Ranking nanobody mutants against a bacterial globin

The surface this nanobody covers on its target, a globin from Alphaproteobacteria, has two parts. One is a stretch of helix and loop where proline, alanine and histidine lie among charged residues, and the other is a neighbouring helix rich in acidic side chains.

Target sequence: MSDEKTITLYEAIGGDATVKALVHRFYQLMDTLPEAAHCRAIHPADLTESEEKFYDYITGYLGGPPVYMQKRGHPMLRRRHFVAEIGPQERDEWLLCFRRAMDETIAHEKLREIIGTPIEKLAHHMQNKE

Starting nanobody sequence: QWQLVESGGGLVQAGGSLRLSCTASGRISSGDIMGWYRQTAGNEREWVAFIKDDDLIRYADSVKGRFTISRDNAKNTVYLQMNSLKPEDTAVYYCARKPRTRSRSSRKAYWGQGTPVTVSS

Backbone model:
Amino acid sequence: MSDEKTITLYEAIGGDATVKALVHRFYQLMDTLPEAAHCRAIHPADLTESEEKFYDYITGYLGGPPVYMQKRGHPMLRRRHFVAEIGPQERDEWLLCFRRAMDETIAHEKLREIIGTPIEKLAHHMQNKE
Amino acid sequence: QWQLVESGGGLVQAGGSLRLSCTASGRISSGDIMGWYRQTAGNEREWVAFIKDDDLIRYADSVKGRFTISRDNAKNTVYLQMNSLKPEDTAVYYCARKPRTRSRSSRKAYWGQGTPVTVSS
Repeated sequence: MSDEKTITLYEAIGGDATVKALVHRFYQLMDTLPEAAHCRAIHPADLTESEEKFYDYITGYLGGPPVYMQKRGHPMLRRRHFVAEIGPQERDEWLLCFRRAMDETIAHEKLREIIGTPIEKLAHHMQNKE
Repeated sequence: QWQLVESGGGLVQAGGSLRLSCTASGRISSGDIMGWYRQTAGNEREWVAFIKDDDLIRYADSVKGRFTISRDNAKNTVYLQMNSLKPEDTAVYYCARKPRTRSRSSRKAYWGQGTPVTVSS
């Protein structure tokens, strides 16, 4: 009874196929938009590993298989180190790419807001600890 | 008010060379990222190269070893030296500038009008 309306965000957006499309498009935008040039500059020249790591992370974030935890350990610790090196401009450019990738790969506006709002809040809170 | 003007495009045979220039209407500041992008019909723009200051230069895999980006701050100009050109390099080449900002982020990038490059076989 109580479980019949409970689906994960992962399932709601279309599962693995949608997550792959979202993550791939996110890095394509970062690689092609000069509006995201400072964010691009802090990433490695080859984005393959970055894409794999983010795919694993976002799958777990959405309630899919916990691939990131199984492969890489605790994502909070590694994410905090990465975020601590990013200034506000790089963070805003990152969010621009993420928002646009969601707009292009996730049709339902409400789902985009549910997914994006916590990520946006975390990014702004982690802006420059000093 | 900020303007970027590309020049140096043209028709060249495969194996040839071209040097593109991008002249800015204002001073290119420390921390600004200057880049070259290219676009073929029906496709999205493709990143080619960027330069930040004198020490952070990156190239797309498709042009690495053949293209060189450089800048001359006294002339407010960024160059793209394109060697060993291939028909696949045929595109409109755009210069872009993303300013460094610190406290009041700007999402705006500035684009030039583009300069066409055709590489014939």

All structures and effects on binding described here are computed, not measured. Residues are numbered sequentially along each chain, without an antibody numbering scheme.

At the start, the nanobody framework rests on target D31, T32 and P34, CDR2 lies along target R40 to A45, and CDR3 reaches from target P34, E35 and H38 to Q89, E90 and E93. Every mutation is in the nanobody, and each mutant is compared with the parent sequence, meaning the best design so far.

1. R58K changes a CDR2 arginine that hydrogen bonds to the backbone of target A41 and H43, leans on A45 and sits near the like charge of target R40. The mutant outperforms the starting sequence in silico by a wide margin. Lysine keeps both backbone bonds, rests against target A41 and is no longer close to R40, so relief of charge repulsion is a likely reason. Elsewhere, nanobody W47 trades packing on target D31 for a backbone hydrogen bond, nanobody E44 meets target T32, and nanobody R100 gains a hydrogen bond to target H38. R58K is carried forward.

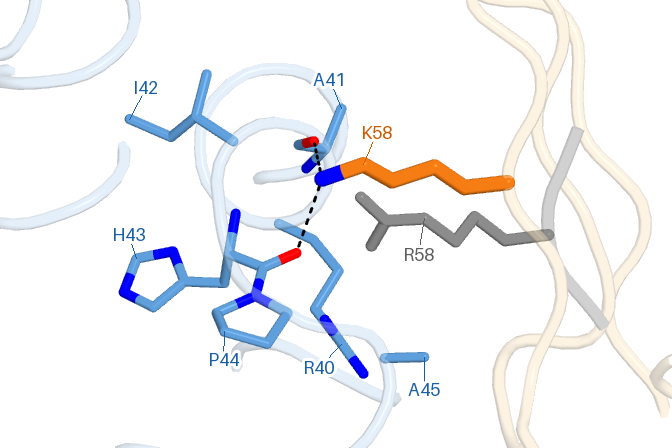
R58K beside target R40, A41, H43 and A45, with the old side chain in gray, the new one in orange and target residues in blue. The close-ups each come from a single predicted structure, whose polar contacts are dashed; only those that persist from model to model count as bonds in the text.

2. K98F+T101S alters CDR3. K98 forms a salt bridge with target E93, hydrogen bonds with E35 and H38, and lies against A37, while nanobody T101 contacts target Q89 and bonds to it through its own backbone. In silico, the pair badly underperforms the parent sequence. No reliable binding geometry emerges. Phenylalanine cannot replace a salt bridge, which may explain the loss, though a contribution from T101S cannot be excluded.

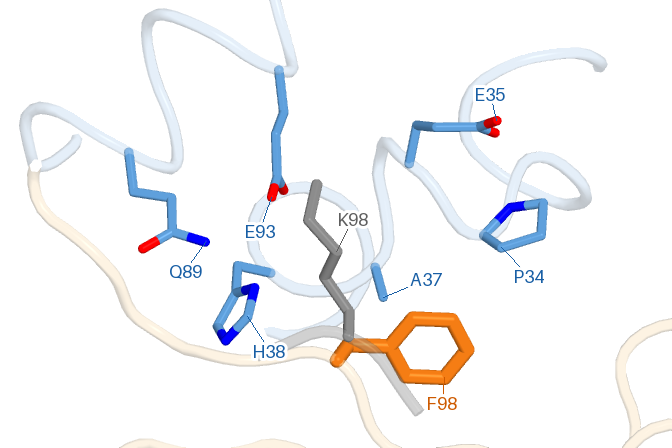
K98F among target E35, A37, H38 and E93.

3. F50Y+R100H changes a CDR2 ring that covers target A37, R40 and A41, and a CDR3 arginine that pairs with target E90 and hydrogen bonds to H38 and Q89. This mutant underperforms heavily, and its placement on the target is uncertain. Histidine is shorter than arginine and mostly neutral, so it probably gives up the salt bridge. The added tyrosine hydroxyl could also be unwelcome against the target's alanines.

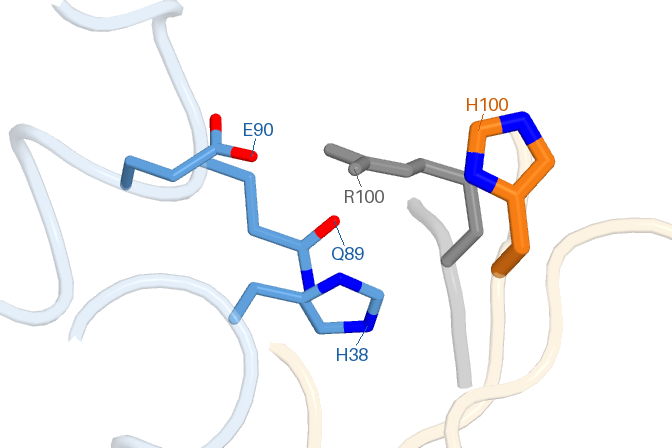
R100H laid onto the parent's pose, with target H38, Q89 and E90.

4. K58R+K98F replaces two lysines: K58, which bonds to the backbone of target A41 and H43, and K98, the partner of target E35 and E93. The result falls far below the parent sequence in silico. In a shifted pose, R58 sits near target R40 without those backbone bonds, and F98 lies on target P34 and A37 with no salt bridge. Nanobody R107 gains contacts with target Q89 and D92, but framework contacts with target R25, D31 and T32 disappear. Undoing R58K is already costly, so the share due to K98F is unclear.

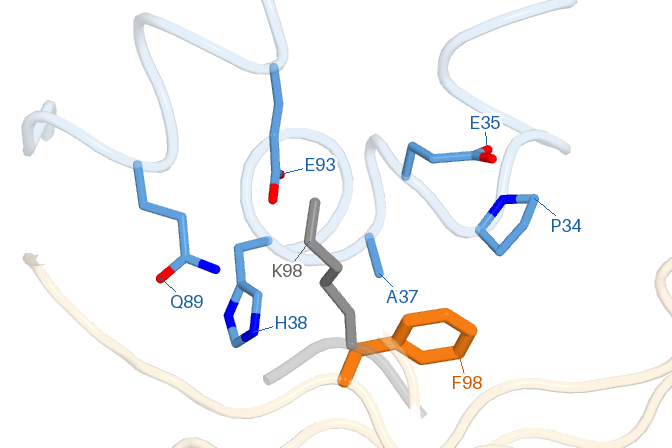
K98F with target P34, E35, A37, H38 and E93.

5. K58R+K98N changes the same lysines, one held by the target backbone at A41 and H43, the other by target E35, H38 and E93. The mutant strongly underperforms, leaving no dependable model of its contacts. Asparagine is polar but short and uncharged, so a lost salt bridge may add to the cost of arginine at nanobody position 58.

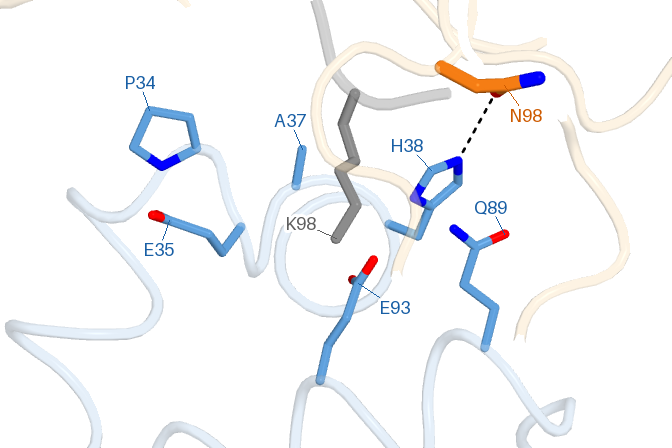
K98N beside target E35, H38 and E93.

6. A109Y enlarges a CDR3 alanine that sits against target P34 and E35. This single change underperforms the parent sequence by a large margin. The complex cannot be modelled with confidence, but a plausible inference is that a space suited to a methyl group has no room for an aromatic ring.

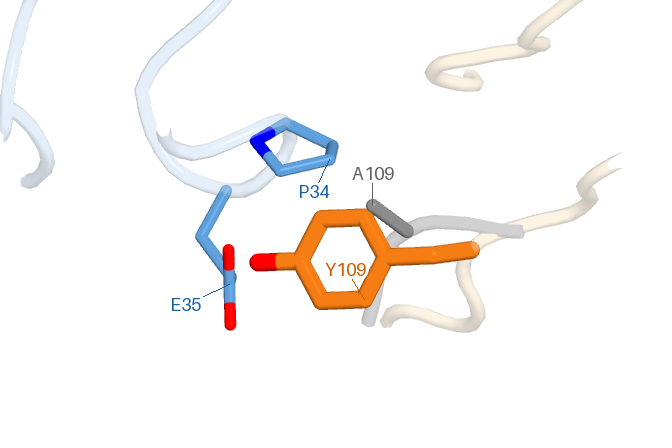
A109Y next to target P34 and E35.

7. K98N, now alone, replaces the lysine that links the backbone of target E35 to the side chain of target E93. It greatly underperforms in silico, and no trustworthy pose is found. Because nanobody K58 is intact, the loss belongs to K98N. Joining the two parts of the target surface probably takes the reach and positive charge of lysine.

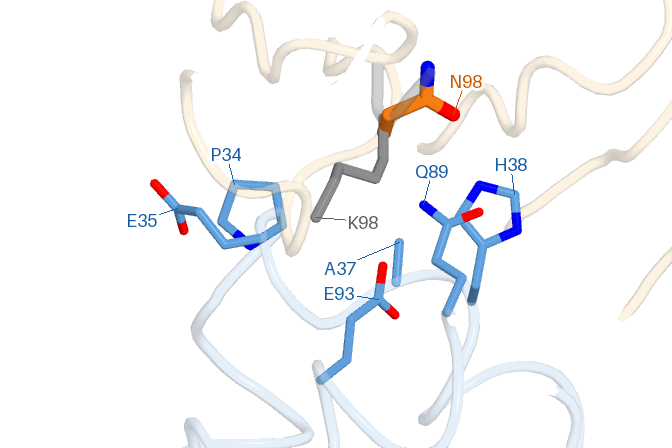
K98N laid onto the parent's pose, with target E35, A37, H38 and E93.

8. A96K puts a long, charged side chain at the base of CDR3, where alanine touches target P34. The parent sequence far outperforms this mutant, whose contacts remain unresolved. Lysine likely crowds the proline or buries a charge without a partner. Acidic residues nearby help a positive side chain only if it can reach them.

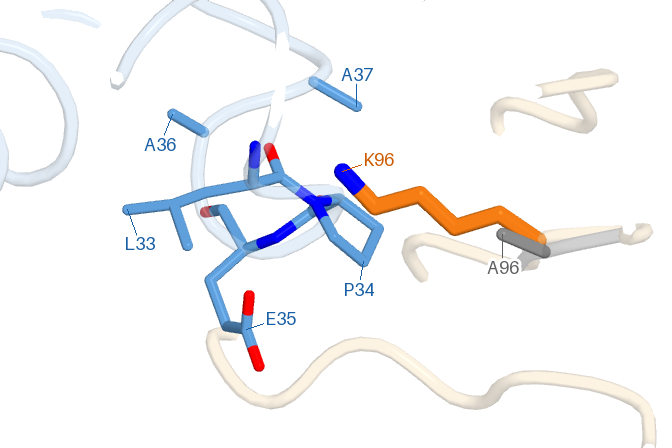
A96K with target L33 through A37.

9. Y59L+A109D combines a change at a CDR2 tyrosine that grazes target A45 with one at the alanine resting on target P34 and E35. The mutant underperforms severely and has no well-defined pose. Aspartate could be repelled by target E35 and, like tyrosine, may simply be too large here. The effect of Y59L cannot be separated out.

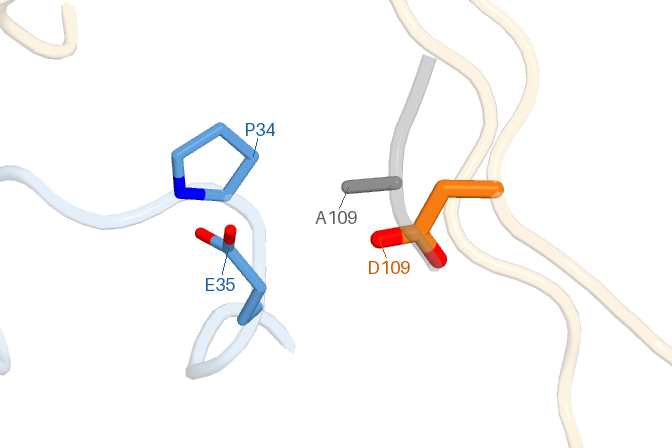
A109D beside target P34 and E35.

10. S29G+R107H changes a CDR1 serine with no consistent target contact and a CDR3 arginine that only brushes target E35 and L96. In silico, the pair outperforms the parent sequence. G29 still makes no lasting contact, H107 settles against target D92, and nanobody W47 regains its packing on target D31. The compact histidine may fit this helix better, or glycine may ease the CDR1 conformation, but neither is tested alone. Both join R58K in the parent sequence.

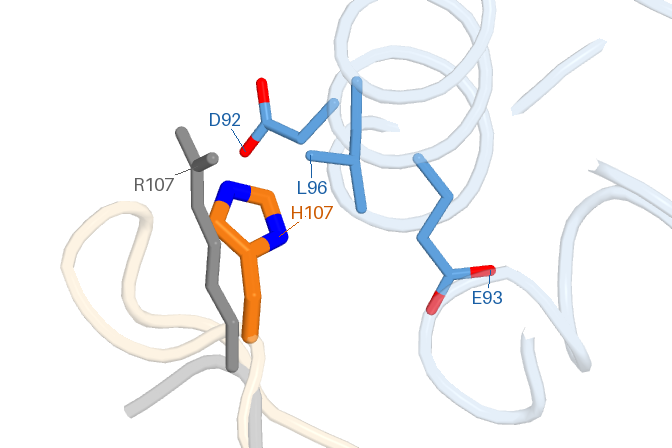
R107H with target D92, E93 and L96.

11. F50K+T101S replaces the ring lying over target A37, R40 and A41, along with the threonine whose backbone bonds to target Q89. This combination underperforms the new parent sequence by a long way, with no credible docked arrangement. Lysine would remove aromatic packing and bring a positive charge toward target R40. That seems the likelier cause, since serine can make the same backbone bond, although T101S is not isolated.

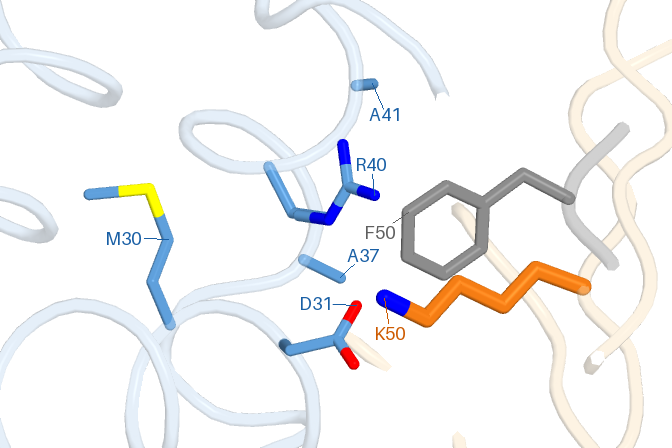
F50K among target D31, A37, R40 and A41.

12. G31I+K58R adds a branched side chain at a CDR1 glycine in faint contact with target H38, and swaps the lysine bonded to target A41 and H43. The mutant sharply underperforms in silico. Its geometry is too uncertain to interpret, but renewed repulsion from target R40 would agree with the other designs carrying R58. Isoleucine may have a cost of its own.

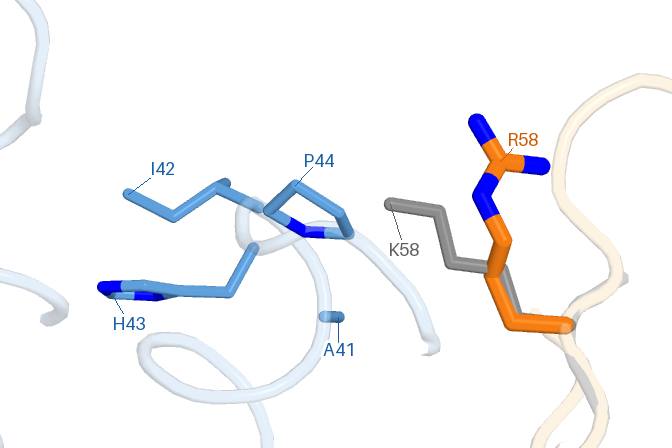
K58R laid onto the parent's pose, with target A41 through P44.

13. F50V+P99T shrinks the side chain covering target A37, R40 and A41 and replaces a CDR3 proline whose backbone bonds to target H38 and Q89. The parent sequence outperforms it by far, and the mutant cannot be placed reliably. Valine probably covers too little of the target helix, while losing proline may loosen the loop between nanobody K98 and R100. Either could account for the result.

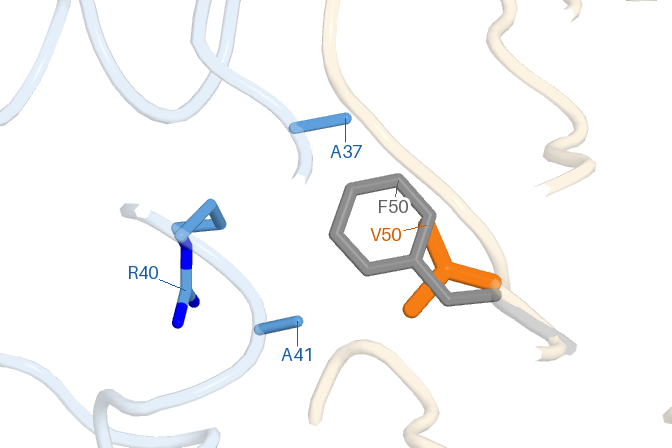
F50V laid onto the parent's pose, with target A37, R40 and A41.

14. K52R+S103D changes a CDR2 lysine that just reaches target H38 and a CDR3 serine without a steady partner on the target. The mutant outperforms the parent sequence in silico. R52 still only skims target H38 and D103 makes no persistent target contact, so the contacts do not explain the gain. Both mutations are carried forward.

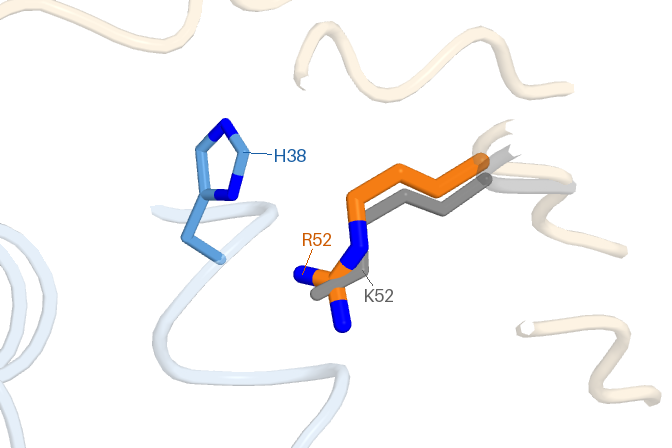
K52R near target H38.

15. G31Q+L56F enlarges two residues at the rim, where CDR1 G31 lightly touches target H38 and CDR2 L56 grazes target A41. The pair underperforms the parent sequence by a large margin. Q31 remains marginal, while F56 now packs against target A41. These contacts do not account for the loss, and they show that added packing need not improve predicted binding.

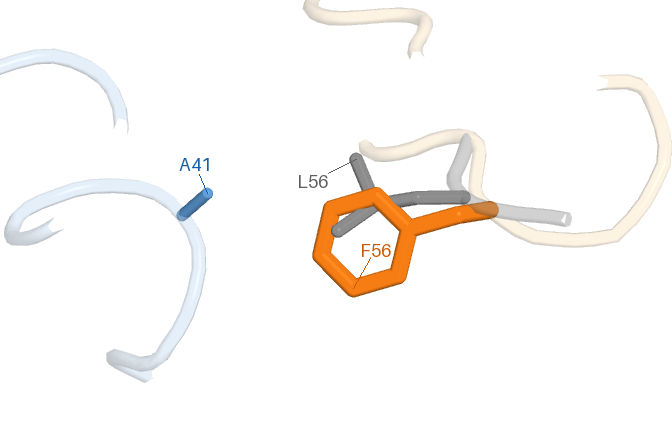
L56F beside target A41.

The best design overall is mutant 14, which carries S29G+K52R+R58K+S103D+R107H. It far outperforms the starting sequence in silico, and its interface is predicted with confidence.

Final nanobody sequence: QWQLVESGGGLVQAGGSLRLSCTASGRIGSGDIMGWYRQTAGNEREWVAFIRDDDLIKYADSVKGRFTISRDNAKNTVYLQMNSLKPEDTAVYYCARKPRTRDRSSHKAYWGQGTPVTVSS

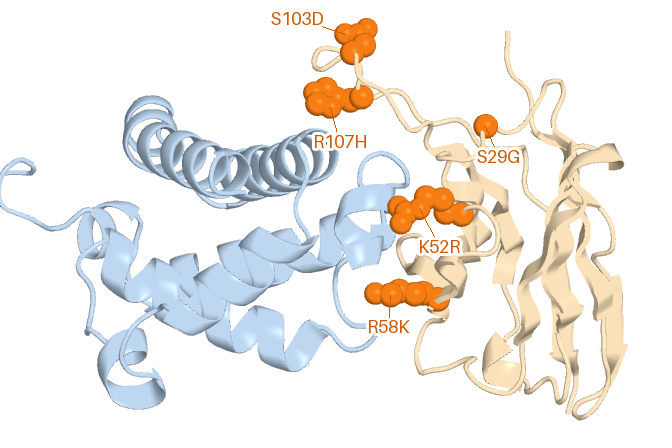
The final complex, with the target in pale blue, the nanobody in pale orange and side chains that differ from the start as orange spheres.

On this target, the predictions favor long, positive CDR3 side chains facing the acidic helix: nanobody K98 pairs with target E93, R100 with target E90, and R104 with target D92, despite the nearby target R91. Of these, only K98 is tested by a single mutation. The backbone of nanobody P99 and T101 adds hydrogen bonds around target H38 and Q89.

Along the other part of the surface, they favor lysine at nanobody position 58, bonded to the backbone of target A41 and H43, and phenylalanine at position 50, although that residue is only ever changed alongside another. Target P34 is best met by small nanobody residues at 96 and 109, together with the framework aromatics Y37 and W111. Nanobody W47 and E44 hold the edge at target D31 and R25. At the periphery, S29G+R107H and K52R+S103D are favored as pairs.

The predictions argue against arginine at nanobody position 58, close to target R40, against a neutral replacement for K98, and against bulk or charge at 96 and 109. Both mutants that enlarge nanobody G31 also fare poorly, so glycine is the safer choice there, though each carries a second mutation.